A minibinder against an Ideonella pyridoxamine 5'-phosphate oxidase family protein

A phenylalanine on a loop between helices marks one side of this site, offering an aromatic ring for a binder to lean on. The target is a pyridoxamine 5'-phosphate oxidase family protein from Ideonella, possibly a single domain of it. All structures and outcomes here are computed, and none has been tested at the bench.

Target sequence: MTEDVAPTQAITLGESILTLMARPISVIVGSSDAAGQPHLIRAVGFAWDADRARVSVYVPEHGREPVLEDLRRRGWVAVVLSEPSTHASVQLKGRDALVEPATAEDLAHVAQGVEHFADELEGIGFSRELAHALKSTQAAPVWAVRFTPTQAWEQTPGPRAGTRLDPAGGAA

Starting binder, 66 residues: MRVKVRALVMTLLVRKYDDGDFDLDVESFSTVEIESDSDSEEAIFEKIRRVLGNQPVTIIAYERID

The predicted pose of the binder on its target:
Amino acid sequence: MTEDVAPTQAITLGESILTLMARPISVIVGSSDAAGQPHLIRAVGFAWDADRARVSVYVPEHGREPVLEDLRRRGWVAVVLSEPSTHASVQLKGRDALVEPATAEDLAHVAQGVEHFADELEGIGFSRELAHALKSTQAAPVWAVRFTPTQAWEQTPGPRAGTRLDPAGGAA
Amino acid sequence: MRVKVRALVMTLLVRKYDDGDFDLDVESFSTVEIESDSDSEEAIFEKIRRVLGNQPVTIIAYERID
């Protein structure tokens, strides 16, 4: 009989992850339907609530969005956070995701984040105008997907890719 | 209409598990230049996917360059 740390136990995010979260990152949200088919969507924004240890990712609904359907059925979510300039990447996973309407405060945060993302893209040779187009929310309802991270994985391409960041299973 | 696009693309590998869990592994970042018959985002994404061997991709940034 094996007794491992449950994948639903909240983790404490290490300093490297918190540093990445403070950068103007790209965010991809992943889900899986009842048949096991994965779906992906690019988020228009991201927030970390340190007081509640909750991640929020903001997803526009331009029509039928399978990611939102999947997460409403079962809150098993994965997100990939990536810094465009360095390729630094982390996957966070959770199993308690809730899909809620974005608040006005959420939308203001998204708009601020778009400006930071535009700065990042300009710094690596892309136009700022495209950042605004890619993260536009004007024509669609925006949903907040909120979850407590229970796993974090290094995903920066390279020799450490795929390693568990914090906490390791069974470690104290 | 022909458009020329430069894109920064992240290629993902999606791993599925028996219990319905999954992982998103980052395989690579690439900068590509493609030509598309349309300026719609869907057409640009599809052309990029085809150039990258039909792997799951997400576009981090792109811009028209012609």
């Amino acid at each position: 009989m094996t007794e491992d740390v449950a994948p639903t136990q909240a983790i404490t995010l290490g300093e490297s992850i918190l540093t990445l979260m403070a950068r103007p990152i790209s965010v991809i949200v992943g889900s899986s339907d009842a048949a096991g088919q994965p779906h992906l969507i690019r988020a228009v924004g991201f927030a970390w609530d340190a007081d509640r240890a909750r991640v929020s990712v903001y997803v526009p609904e331009h029509g039928r969005e399978p990611v939102l359907e999947d997460l409403r059925r079962r809150g098993w979510v994965a997100v990939v956070l990536s810094e465009p300039s360095t390729h630094a990447s982390v996957q966070l996973k959770g199993r308690d995701a809730l899909v809620e309407p974005a608040t006005a405060e959420d939308l203001a945060h998204v708009a601020q984040g778009v400006e930071h993302f535009a700065d990042e893209l300009e710094g690596i040779g892309f136009s700022r105008e495209l950042a605004h187009a890619l993260k536009s929310t004007q024509a669609a309802p925006v949903w907040a997907v909120r979850f407590t991270p229970t796993q974090a994985w290094e995903q920066t391409p390279g020799p450490r890719a795929g390693t568990r960041l914090d906490p390791a299973g069974g470690a104290a | 209409m022909r458009v020329k696009v430069r894109a920064l693309v992240m290629t993902l590998l999606v791993r599925k598990y028996d219990d319905g869990d999954f992982d998103l592994d980052v395989e690579s970042f690439s900068t590509v230049e493609i030509e598309s018959d349309s300026d719609s985002e869907e057409a640009i994404f599809e052309k990029i996917r085809r150039v990258l061997g039909n792997q799951p991709v997400t576009i981090i940034a792109y811009e028209r360059i012609d």

That phenylalanine is the target's F126. The binder's first and third strands gather around it, while its second strand makes backbone hydrogen bonds to the target's Q91, K93 and Q155. Each candidate is compared with the incumbent, the best design so far. Mutations are always in the binder, and the partners they touch belong to the target.

For L12→F and I60→N, the model expects binding to fall. The ring in the first strand reaches target I28, L40 and V80 more fully than leucine did. In the third strand, N60 trades nonpolar contact with target S26 and P84 for a hydrogen bond to S26, perhaps a poor exchange. The starting design stays.

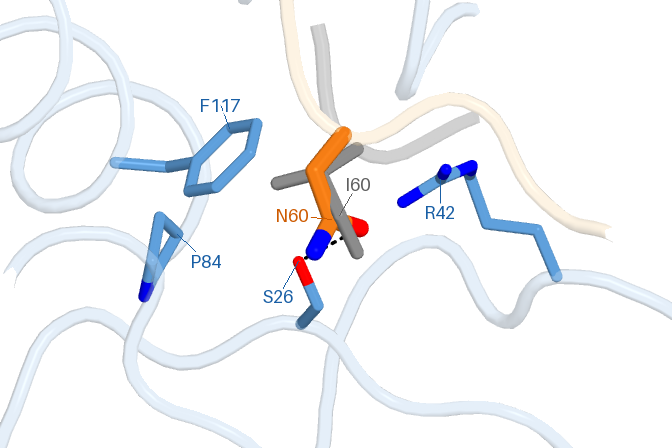
I60→N near target S26 and P84, with the old side chain gray, the new one orange and target residues blue. Each close-up shows one of several predicted models, with close polar atoms joined by dashes; the text goes by what most predictions agree on, which may be fewer bonds.

With A7→M and L8→G, the binder is predicted to grip worse. A7 only grazed target F126, and methionine finds no lasting partner. Glycine removes the side chain that lay against target P84 and F126 and probably loosens the first strand too.

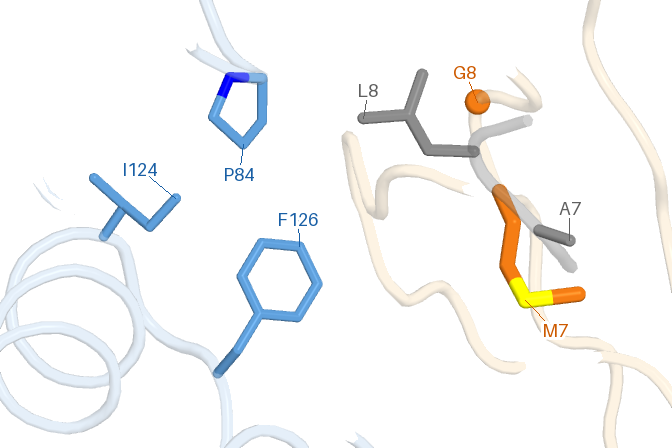
L8→G and A7→M beside target P84, I124 and F126.

The predicted effect of F22→L and V26→T, both in the second strand, is weaker binding. F22 lies over target G30, S31, S32, V77 and A78. The smaller leucine keeps G30 and S31 and picks up P38, but lets the others go. T26 still meets target Q155 and P157, though without the backbone hydrogen bond.

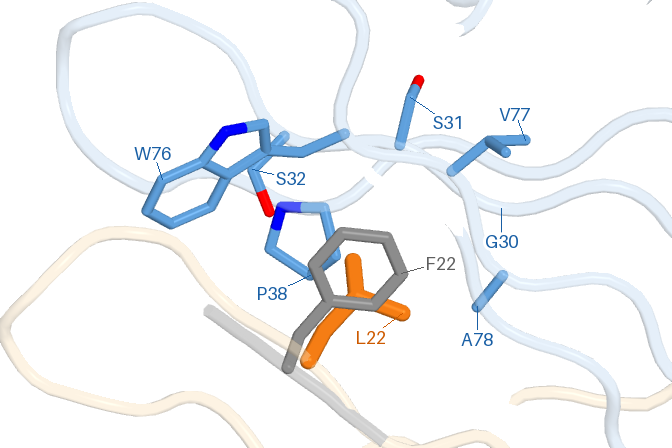
F22→L among target G30, S31, S32, P38 and A78.

Taken together, L8→K, L12→Y, F22→E and E27→M appear to disfavor binding strongly in the model, which cannot place this binder with confidence. Charges replace the hydrophobic side chains at 8 and 22, a plausible cause, though there are no reliable new contacts to inspect.

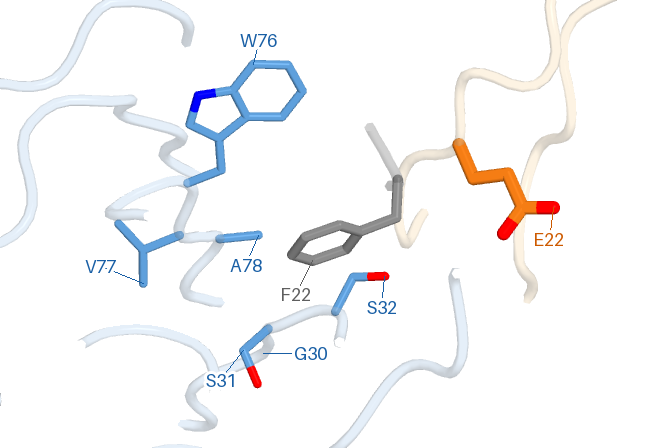
F22→E laid onto the incumbent's pose, near target G30, S32 and A78.

For D21→Y, D23→E, T58→I and I60→Q, the model expects binding to fall sharply. Tyrosine still rests against target W76 but cannot replace D21's salt bridges to K93 and R95. E23 loses its own bridge to K93 and the hydrogen bond to Q91. I58 keeps target I28, and Q60 hydrogen-bonds to S26, so I suspect mainly the lost charge pairs.

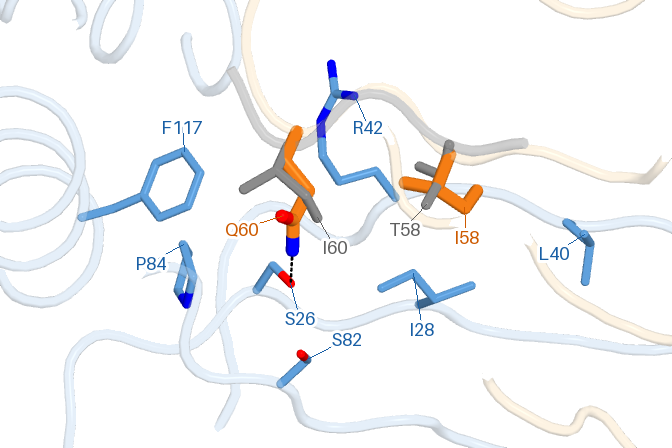
I60→Q and T58→I near target S26, I28 and P84.

With D23→E, D25→F, E41→Q and A61→Y, the predicted grip is much worse. Y61 reaches further than alanine, adding target L130, A131 and L134 and hydrogen bonds to the backbone there. But the binder's positions 23 and 25 lose their polar bonds to Q91, K93 and Q155, and its helix loses the salt bridge from E41 to target R42. Those losses may outweigh the added contact.

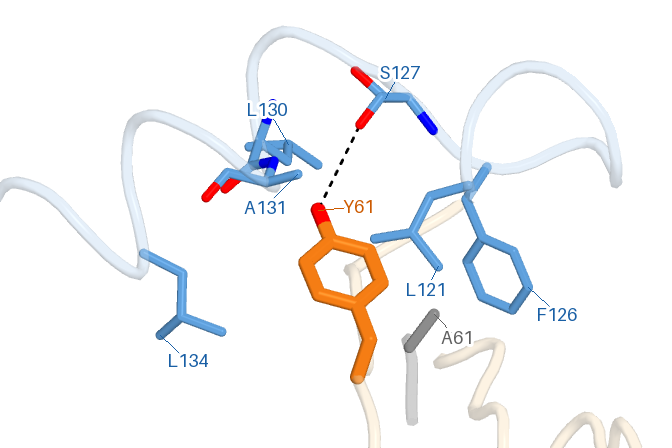
A61→Y beside target L121, F126, L130 and L134.

The expected effect of D21→Y and F29→T is far weaker binding, and the model finds no convincing placement. The acid facing target K93 and R95 is gone again, along with the ring that covered S82, H87 and P157. Either loss could matter.

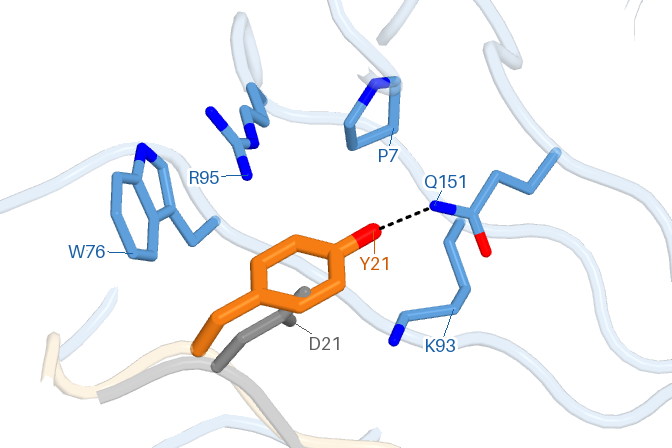
D21→Y near target W76, K93 and R95.

As a set, E27→V, T31→I, V32→E and E42→V appear binding-neutral in the prediction. Position 27 only brushes target P157 either way, and binder positions 32 and 42 stay clear of the interface. I31 gains contact with F126 to no evident benefit, and the incumbent stands.

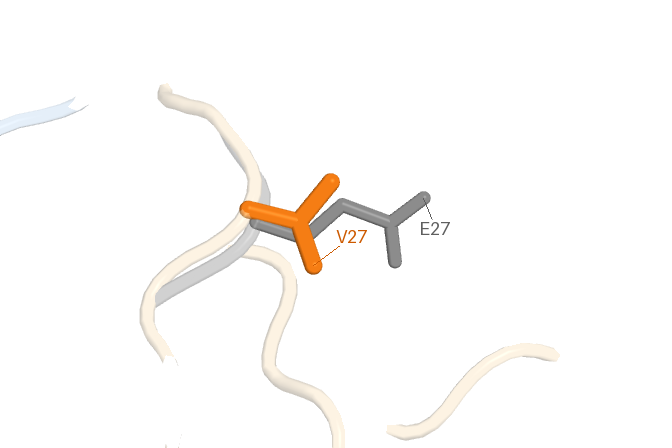
E27→V, with no target residue close enough to draw.

For S28→Y and I60→M, the model expects binding to drop. Binder position 28 skims target P157 before and after. Methionine at 60 brushes several residues but loses isoleucine's firm seat on target S26 and P84, suggesting that shape matters here as well as hydrophobicity.

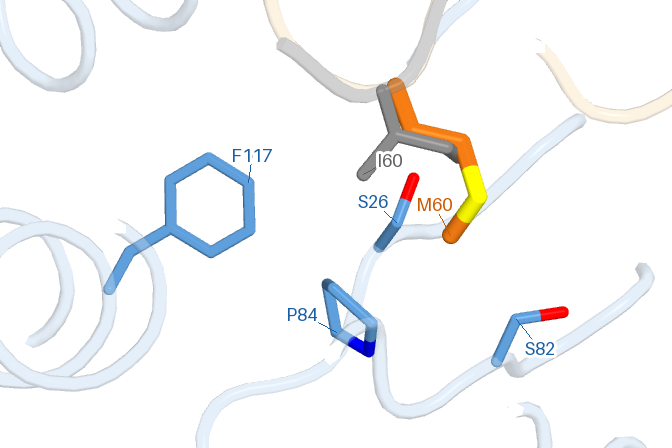
I60→M near target S26, S82, P84 and F117.

With D23→N and R49→Q, the binder is predicted to grip better. N23 gives up the salt bridge to target K93 and the bond to Q91, but hydrogen-bonds to K93 and settles against W153. Its neighbor L24 gains a backbone bond to target Q155. A neutral amide may sit more comfortably by the indole, although Q49, on the helix and out of contact, could contribute indirectly. Both mutations are carried forward.

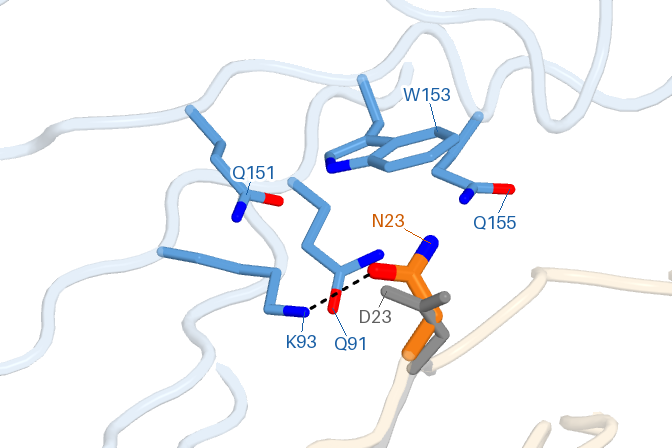
D23→N among target Q91, K93, W153 and Q155.

The predicted effect of N23→M and F29→Y is that binding weakens. Methionine touches target K93 and W153, but its side chain cannot keep the hydrogen bond to K93. Y29 retains S82 and H87 and gains a backbone bond to H87, while leaving P157. The missing amide is a reasonable suspect.

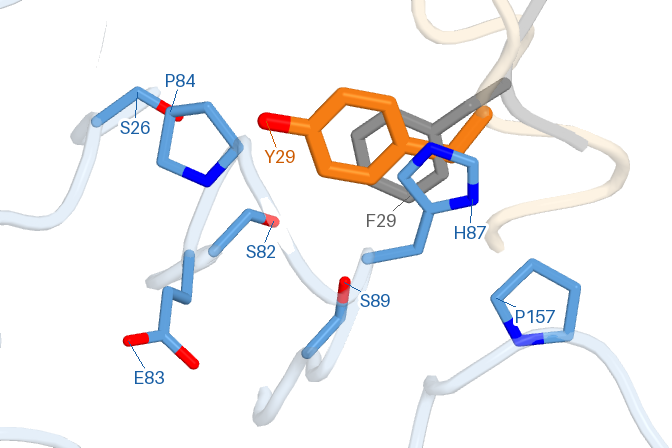
F29→Y near target S82, H87 and P157.

Together, F29→M and T58→M appear to favor binding in the model. M29 holds target S82 and H87 without P157, so that ring contact seems dispensable. M58 extends beyond target I28 to L40, I41 and R42, and binder R15 gains a hydrogen bond to the backbone of G162. The credit cannot be divided, and this candidate becomes the incumbent.

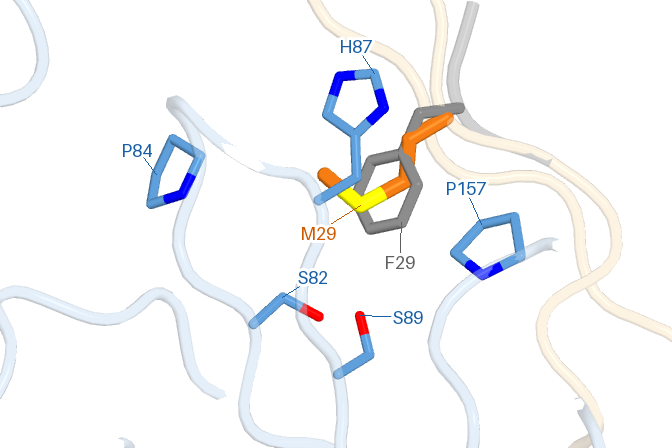
F29→M near target S82, H87 and P157.

For L24→S, D25→T, M29→L and E63→V, the model expects binding to fall steeply and offers no dependable arrangement of the complex. Serine is too small and polar to replace L24 against target L40, A78 and V80. The side chains that hydrogen-bonded to target Q155 and S127 also change, so several losses may compound.

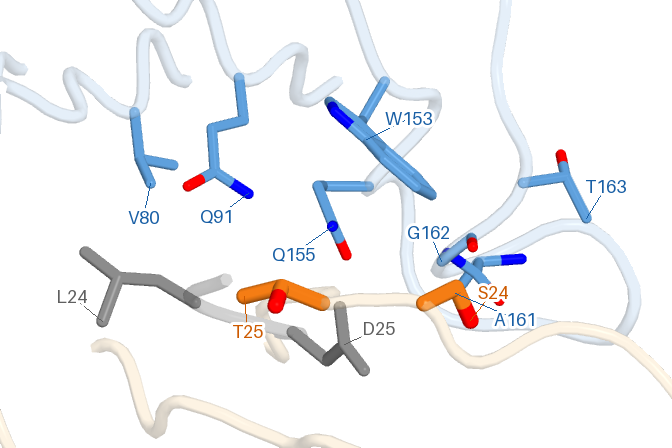
L24→S and D25→T laid onto the incumbent's pose, near target V80, Q91 and Q155.

With L8→A, L24→H, D25→Q and A61→M, the predicted grip is far worse, and the binder's position is again uncertain. Alanine shortens the side chain beside target P84 and F126, while histidine brings a polar ring to L24's nonpolar patch. Both could hurt, but neither is isolated.

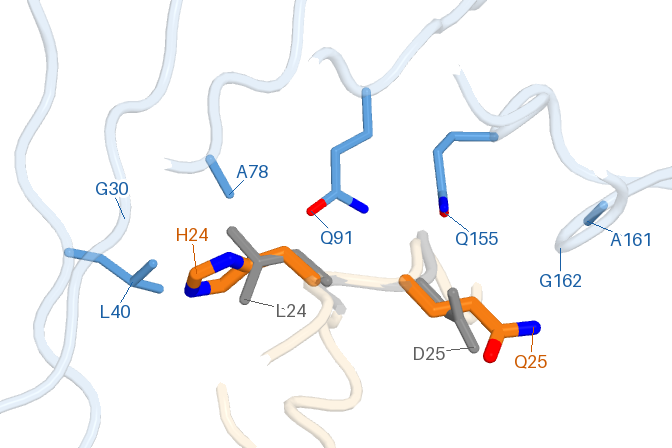
L24→H and D25→Q near target L40, A78, Q91 and Q155.

The computed effect of R6→K and Y62→P is that binding gets neither stronger nor weaker. K6 keeps target F126 and hydrogen-bonds to the backbone of G125. Y62 makes only glancing contact in the incumbent, which may explain why even proline is tolerated. Neither mutation is kept.

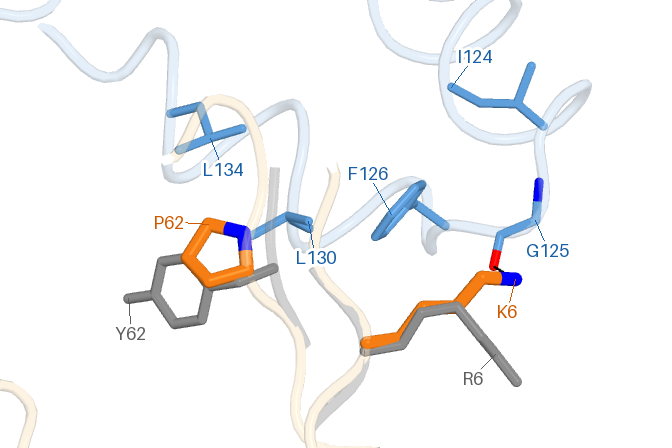
R6→K and Y62→P near target G125, F126, L130 and L134.

In combination, R6→K, D19→E, D25→Q and I60→V appear to disfavor binding in the model. K6 behaves as before. In the binder's loop, E19 exchanges a salt bridge to target R95 for contacts with R74 and W76. Q25 loses the hydrogen bond to Q155, and V60 leaves target S26 and I28 for F117. The cost probably lies among these three.

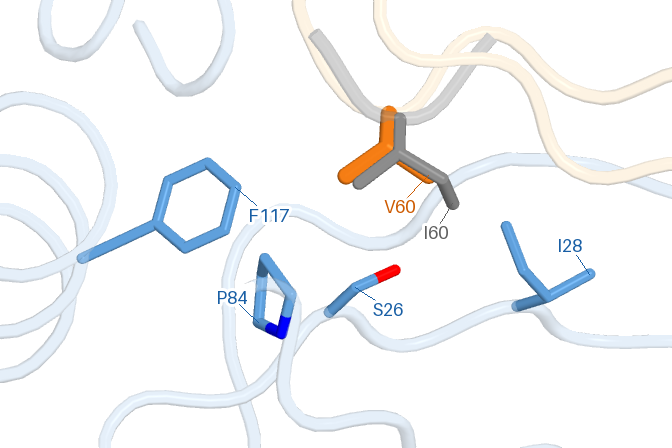
I60→V near target S26, I28 and F117.

For R6→K, V32→I, P56→V and M58→T, the model expects binding to rise. K6 again bonds to target G125, and I32 stays out of contact. Threonine at 58 keeps target I28 and L40 while releasing I41 and R42. Position 56 only grazes L40 either way, but valine may suit the third strand better than proline. The contacts alone do not explain the gain. All four mutations are kept.

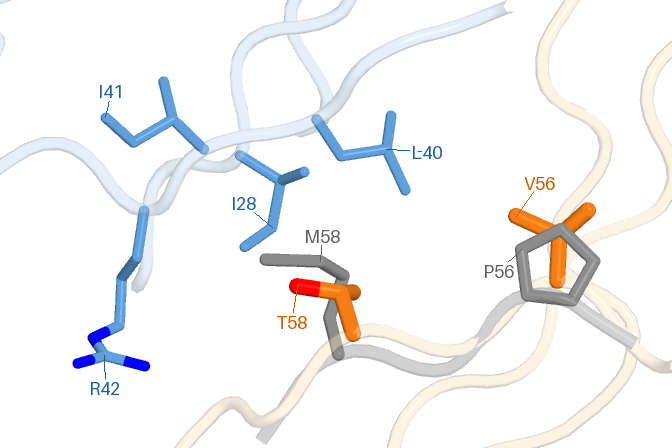
M58→T and P56→V near target I28, L40, I41 and R42.

This design is the best of the run, predicted to bind far better than the start and with a confidently modelled interface. It carries R6→K, D23→N, F29→M, V32→I, R49→Q and P56→V, with position 58 back at threonine.

Final binder: MRVKVKALVMTLLVRKYDDGDFNLDVESMSTIEIESDSDSEEAIFEKIQRVLGNQVVTIIAYERID

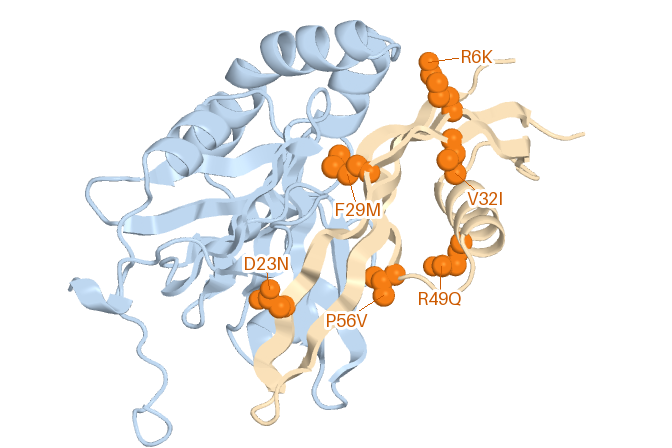
The final complex, target pale blue and binder pale orange, with side chains that differ from the start as orange spheres.

The predictions favor a second strand that keeps its backbone bonds to the target and pairs nonpolar anchors with polar neighbors. That means phenylalanine at binder position 22 over target G30 to S32 and A78, and leucine at 24 against L40, A78 and V80. Around them go aspartate at 21 for K93 and R95, asparagine at 23 for K93 and W153, and aspartate at 25 for Q155. Methionine at 29 serves S82 and H87. On the flanking strands, the model favors leucine at 8 for P84 and F126 and isoleucine at 60 for S26 and I28, and it accepts lysine at 6 beside G125.

Because mutations came in groups, these preferences are inferences. Still, the predictions argue against shrinking the nonpolar anchors or making them polar, against replacing the aspartates at 21 and 25, and against adding bulk elsewhere at the expense of the second strand's hydrogen bonds and salt bridges.